Redesigning a nanobody against an acyl carrier protein

The target was an acyl carrier protein from Massilia: MSIDTFIGHFAEALETGAGALTPQTVFKDLDNWDSLAALSVIAMIDEHYGASIGGADLEKARSLQDLHELVAQRRA

The starting binder was a nanobody (VHH) of 114 residues: QVQLVESGGGLVQAGGSLRLSCAASGSDISYFFMGWYRQAPGKQRELVAAINPSGDSVYADSVKGRFTLSRDNAKNTVYLQMNSLKPEDTAVYYCNVMDDESYWGQGTQVTVSS

Predicted complex (target, then binder):
Amino acid sequence: MSIDTFIGHFAEALETGAGALTPQTVFKDLDNWDSLAALSVIAMIDEHYGASIGGADLEKARSLQDLHELVAQRRA
Amino acid sequence: QVQLVESGGGLVQAGGSLRLSCAASGSDISYFFMGWYRQAPGKQRELVAAINPSGDSVYADSVKGRFTLSRDNAKNTVYLQMNSLKPEDTAVYYCNVMDDESYWGQGTQVTVSS
């Protein structure tokens, strides 16, 4: 599971450009981060990775790298 | 803490409709993200629809335009209206609070005959 691929899916879920995002991006600080964005990310992760995550998981994760690692753990 | 009871499943012919209910007790769900999942025999459980506290919803592509998720906070309940049902929609449907570790009850069986 590539972090670059994950960032692409994340950017699509937020309808934002992937080029502005890095593994170090603190996604909750993005201008377009809101509760609908959180729902879209949860749905994206389920669809593409088969992992169930929730709002508490998103609250704990800070960076896209953190979120990517969490998703990898939940797939196992 | 929170207990979720799914109901409204059954046997229906293709093209038919069902309304699933998820009644919550033990906590006020009006502040939580709520979701419906389904699992068909031999398949992975998948997200069908989710709704935030303000009533915005997202849907899996396979059900968009056919299913509608809503919430009635006065009754501490969420509903999944399923229209234009297809045999591919046959599954056990589960309601879930999406703000913490997943809680999965027994679910409600939906069977769509061709």

The site on the target comprised a helical stretch from Ser35 to Glu47, the preceding Asp34, and a loop from Gly50 to Gly54 leading into helical Gly55 and Ala56. It mixed acidic, small polar and hydrophobic residues. All changes were made in the binder, and numbering is sequential along each chain rather than by an antibody scheme. Every structure and outcome here was computed, and none was confirmed by experiment.

The first variant, I51W/M98L, ranked lower than the starting design. It enlarged a side chain in the binding loop CDR2 and put a branched one into CDR3. Neither design could be placed reliably on the target, so contacts could not explain the difference.

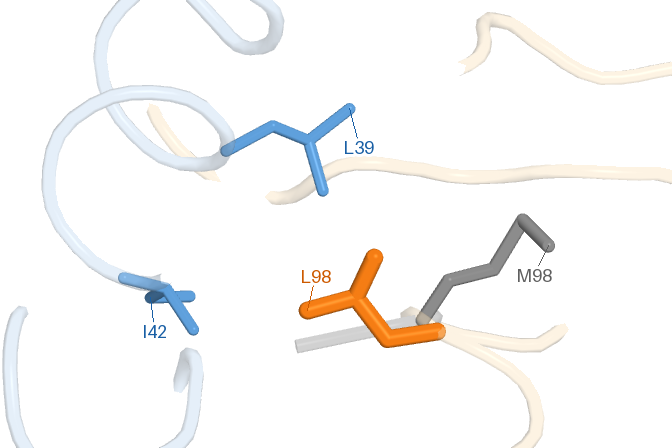
M98L near target Leu39 and Ile42, with the old binder overlaid on the new pose (old side chain gray, new orange, target blue). These views use one predicted model apiece and draw its polar contacts as dashes; the description keeps to bonds found in a majority of the models.

F33M/N52D ranked higher than the start and became the current lead. The binder now had a defined placement, in which Met33 of CDR1 lay against target Leu39, while Asp52 of CDR2 hydrogen-bonded to target Ser35 and also touched Leu39. Flexible methionine can mould itself around a leucine, and a carboxylate readily accepts a bond from serine, so either change may have helped.

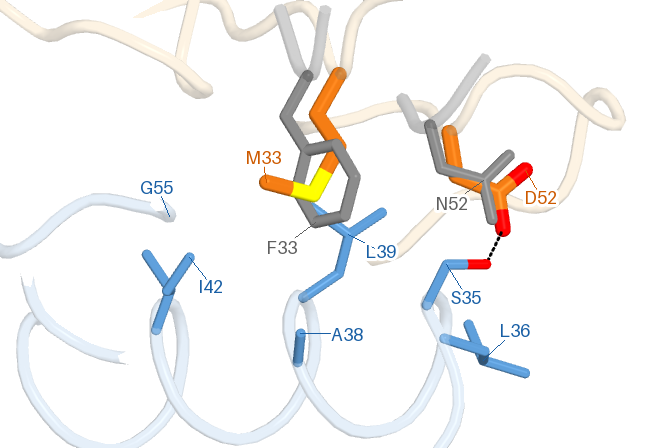
F33M/N52D with target Ser35, Ala38 and Leu39.

D99T/D100Y scored far below the current lead. In CDR3, Asp99 had only grazed target Gly55 and Ala56, and Asp100 had no regular partner. Replacing both acids left the placement uncertain, a loss those sparse contacts did not explain.

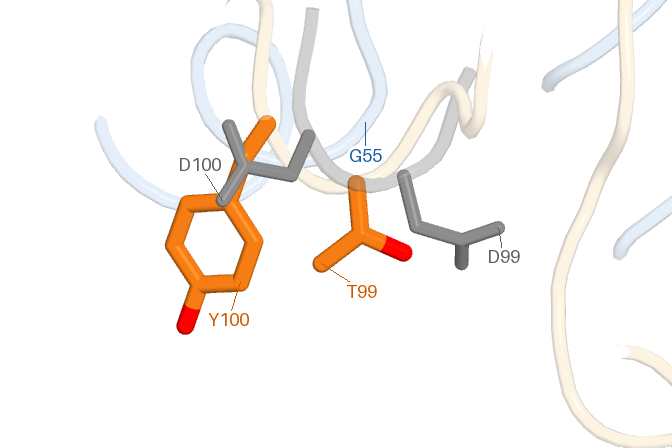
D99T/D100Y beside target Gly55.

M33V/M98F was a much poorer predicted binder, with no dependable placement. Binder Met33 had rested on target Leu39, and binder Met98 on target Ile42, with a backbone hydrogen bond to target Gly55. Valine may have been too short, or the phenylalanine ring too bulky.

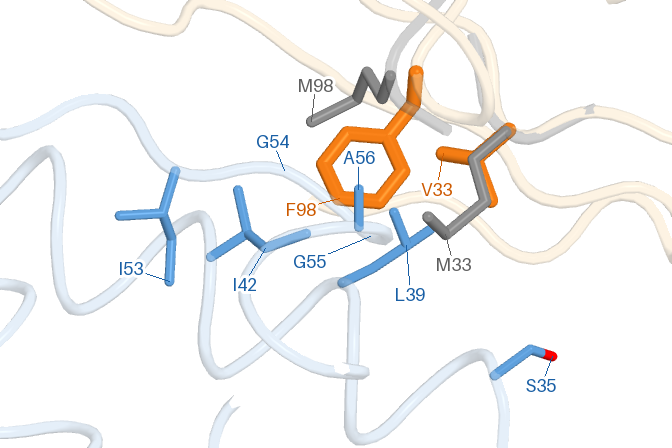
M33V/M98F overlaid on the earlier pose, near target Leu39, Ile42 and Gly55.

M98N/E101Y ranked far lower and had no settled position. Asparagine put a polar amide where binder Met98 had met hydrophobic target Ile42. Tyrosine replaced binder Glu101, which had hydrogen-bonded to the backbone of target Ile53 and Gly54 despite lying near the like-charged target Asp57. The two effects could not be separated.

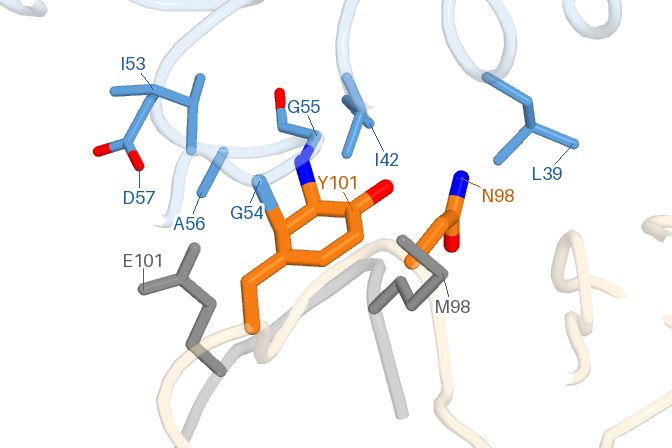
M98N/E101Y with target Ile42, Ile53, Gly54 and Asp57.

D52I/V58D was predicted to bind far worse, and its docking was uncertain. Isoleucine could not supply the side-chain hydrogen bond from binder Asp52 to target Ser35, and aspartate put a charge where binder Val58 had covered target Leu39. Both plausibly mismatched their partners.

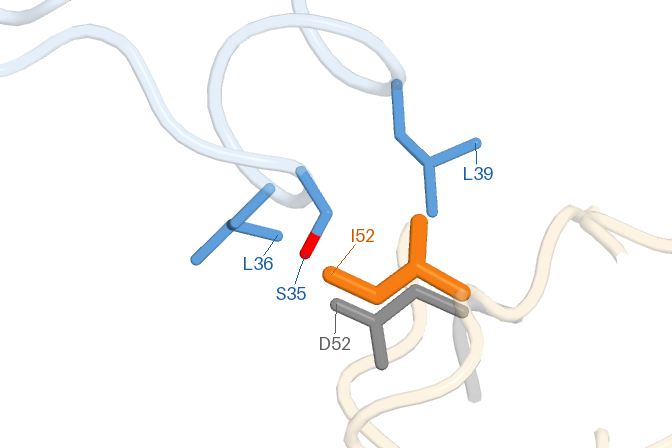
D52I overlaid on the earlier pose, near target Ser35, Leu36 and Leu39.

D56R/D99T scored above the current lead, and both changes were carried forward. In CDR2, Asp56 had only brushed target Leu36 and Leu39. Arg56 formed a salt bridge with target Asp34, hydrogen-bonded to Ser35 and lay along Leu36, using both its charged tip and its long stem. Binder Thr99, like the aspartate before it, made only glancing contact. Arginine was therefore the likelier contributor, though it was not tested alone.

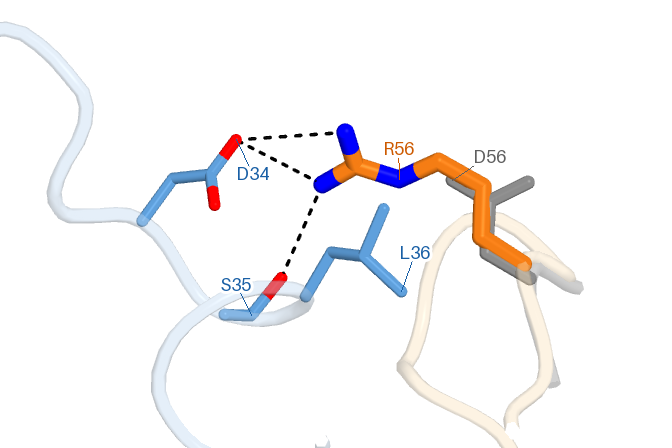
D56R with target Asp34, Ser35 and Leu36.

D52E/D100H ranked far lower, with no reliable placement. Glutamate kept the charge of binder Asp52 but added a methylene, perhaps too much for the fit against target Ser35 and Leu39. Binder Asp100 had no steady contact to lose, although histidine could still have played a part.

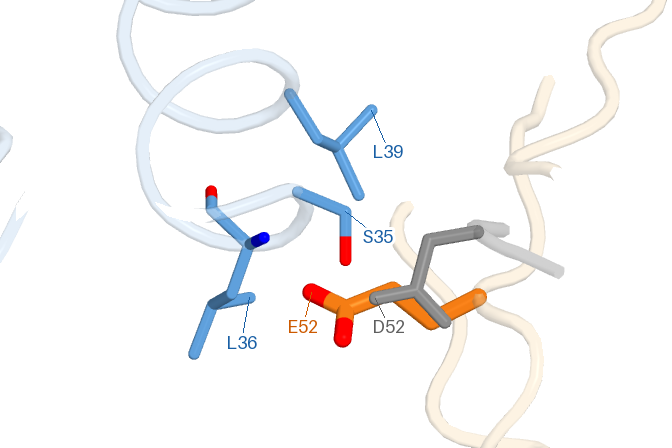
D52E with target Ser35, Leu36 and Leu39.

D52K/V58A was a far poorer predicted binder and lost its defined position. Lysine replaced the short acceptor facing target Ser35 with a long, positive donor, while alanine trimmed the side chain covering target Leu39. Either could have undermined CDR2's fit.

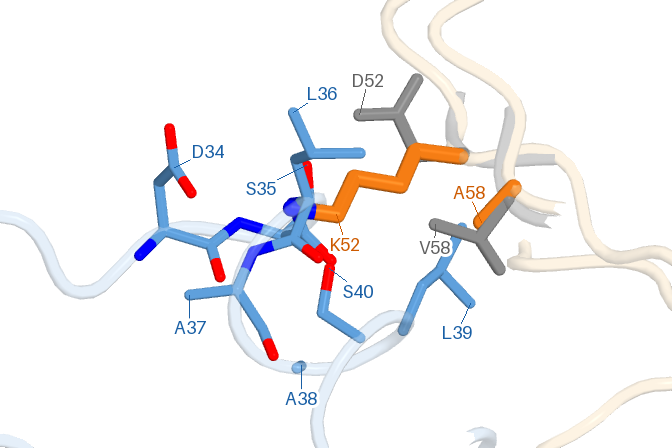
D52K/V58A overlaid on the earlier pose, near target Asp34, Ser35 and Leu39.

R56E/D100Y scored far below the current lead and could not be placed with confidence. Binder position 100 had lacked a partner, whereas Arg56 had paired with target Asp34. Reversing that charge probably turned attraction into repulsion.

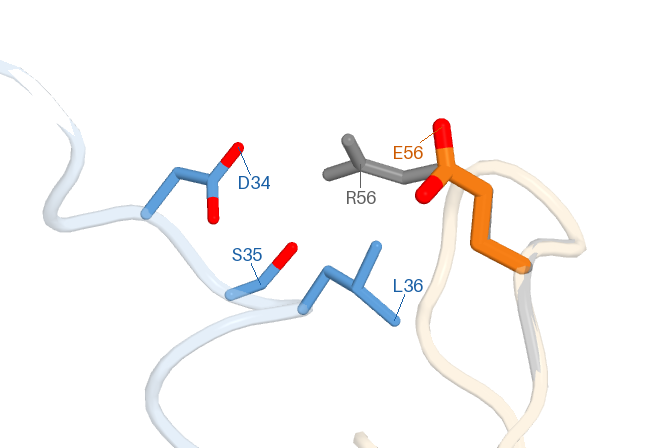
R56E overlaid on the earlier pose, near target Asp34, Ser35 and Leu36.

M98L/D100Y was predicted to bind better and became the current lead. Binder Leu98 kept the backbone bond to target Gly55 but lost methionine's contacts with target Leu39 and Ile42, and binder Tyr100 found no consistent partner. The contacts did not explain the gain. Both changes had appeared in lower-ranking variants, a reminder that a pair's result need not hold for each member.

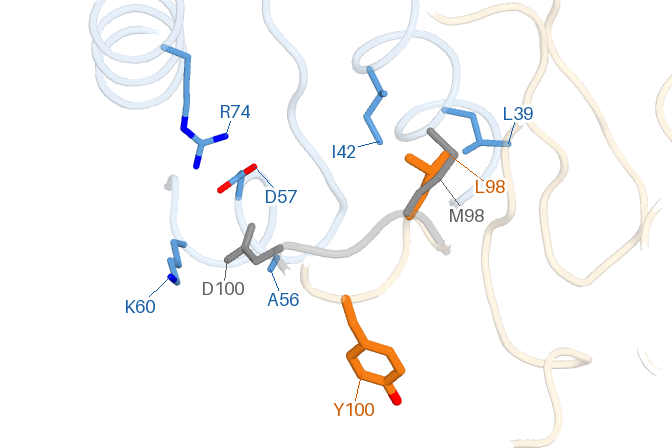
M98L/D100Y with target Leu39, Ile42, Ala56 and Asp57.

S54K ranked far lower. Neither serine nor lysine at this CDR2 position made lasting contact with the target. An indirect effect on the loop carrying binder Asp52 and Arg56 was possible, but the contacts gave no explanation.

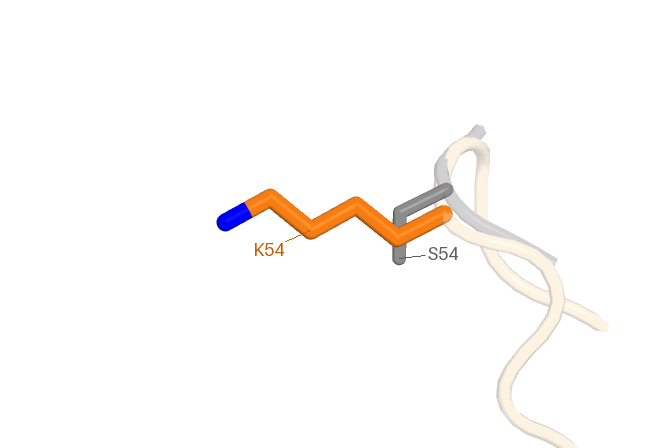
S54K, with no target residue close enough to draw.

S57P/V58A was predicted to bind much worse, and its placement became unclear. Binder Ser57 had only skimmed target Leu36, but proline restricts the backbone and may have distorted CDR2. Alanine also offered target Leu39 less surface than binder Val58 had.

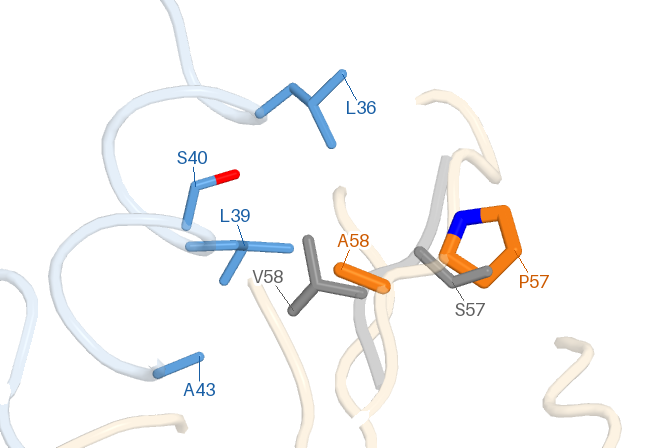
S57P/V58A overlaid on the earlier pose, near target Leu36 and Leu39.

A50D/L98Y scored far below the current lead, without a trustworthy docking. Ala50 in CDR2 had sat against target Leu39, where burying a charge would be costly. Tyrosine's ring may also have disturbed the backbone bond from binder position 98 to target Gly55.

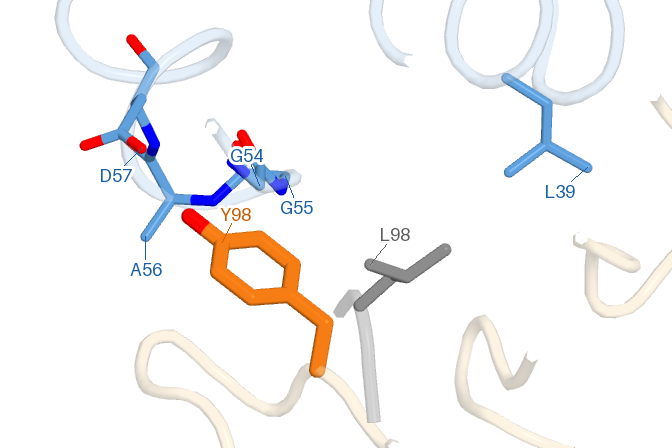
L98Y overlaid on the earlier pose, near target Leu39, Gly54 and Gly55.

E101G ranked higher and became the current lead. By this stage binder Glu101 only grazed target Ala56, and glycine just reached target Gly54. The gains appeared elsewhere: binder Thr99 made a backbone hydrogen bond with target Gly55, and binder Met33 reached target Ala38. Removing the side chain may have let CDR3 settle closer, or eased repulsion from an acidic surface.

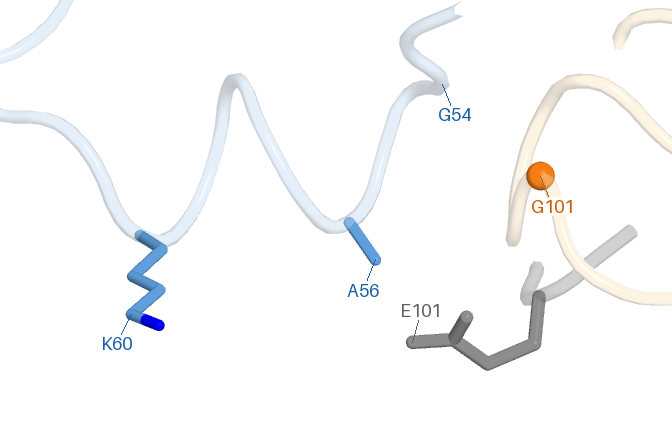
E101G with target Gly54, Ala56 and Lys60.

V58I/Y100W was a poorer predicted binder. Binder Ile58 still lay against target Leu39, and binder Trp100 brushed target Gly54, Gly55 and Ala56, where tyrosine had brushed only Ala56. The larger side chains added no firm contact, and the cause of the drop was unclear.

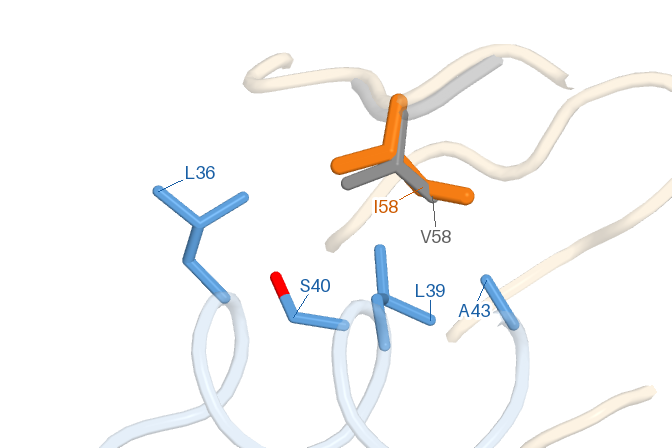
V58I with target Leu36, Leu39, Ser40 and Ala43.

M33Y/L98T ranked far lower and had no dependable position. Tyrosine may have been too rigid for the place binder Met33 filled against target Ala38 and Leu39. Threonine, polar and branched close to the backbone, may have upset the bond from binder position 98 to target Gly55.

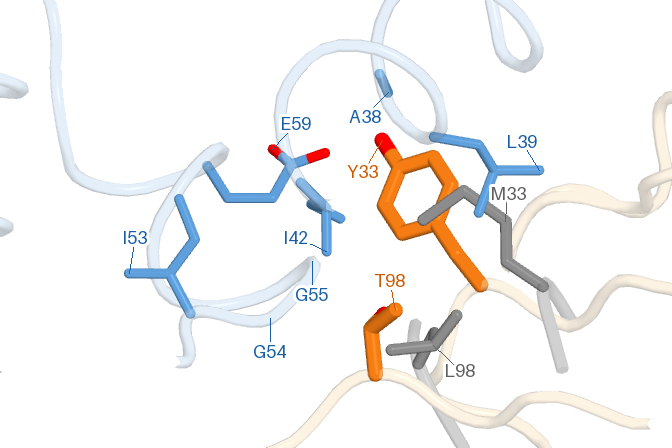
M33Y/L98T with target Ala38, Leu39, Ile42 and Gly55.

S57P/V58S was predicted to bind far worse, again with uncertain placement. Serine took away the hydrophobic side chain that had met target Leu39, and proline constrained the binder backbone near target Leu36. Because proline was only ever tried alongside a change at position 58, its own effect remained unknown.

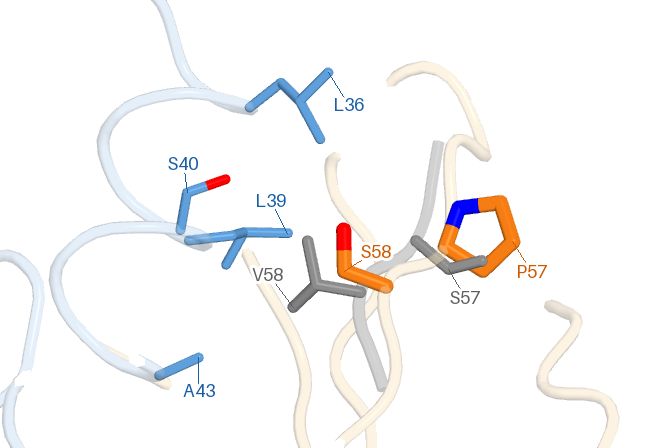
S57P/V58S overlaid on the earlier pose, near target Leu36 and Leu39.

The best design overall carried F33M/N52D/D56R/M98L/D99T/D100Y/E101G and ranked far higher than the start, with a confidently predicted interface: QVQLVESGGGLVQAGGSLRLSCAASGSDISYFMMGWYRQAPGKQRELVAAIDPSGRSVYADSVKGRFTLSRDNAKNTVYLQMNSLKPEDTAVYYCNVLTYGSYWGQGTQVTVSS

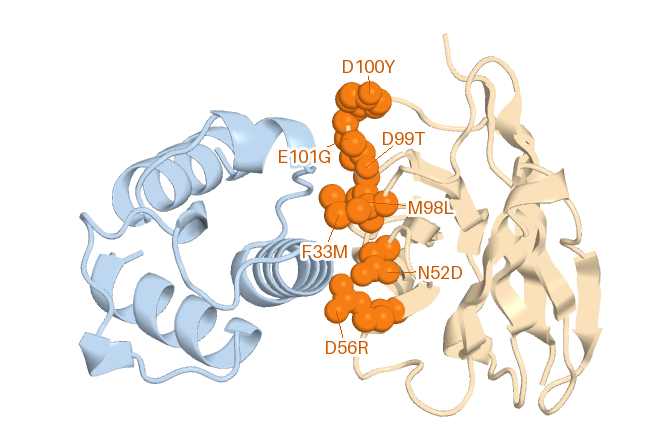
The final complex, with the target pale blue, the binder pale orange and side chains that differ from the start as orange spheres.

The predictions favored a binder that surrounded target Leu39 with modest hydrophobic side chains: flexible Met33, small Ala50 and branched Val58. Beside that patch, they favored a short acceptor, binder Asp52, for target Ser35, and a long cation, binder Arg56, for target Asp34, Ser35 and Leu36. CDR3 contributed mainly through its backbone, with Leu98 bonding to target Gly55 and Thr99 to target Gly55 and Ala56, apparently helped by glycine at binder position 101. In the unchanged framework, Gln44 bonded to the backbone of target Gly50 and Leu47 met target Ala43 and Asp46, while binder Asp61 remained near the like-charged target Glu47.

The predictions disfavored variants with acids at binder positions 50, 56 or 58, longer or nonpolar residues at 52, valine or rings at 33, aromatic or polar residues at 98, smaller residues at 58, proline at 57 or lysine at 54. Apart from that lysine, these warnings came from paired changes, so each is an inference about its position.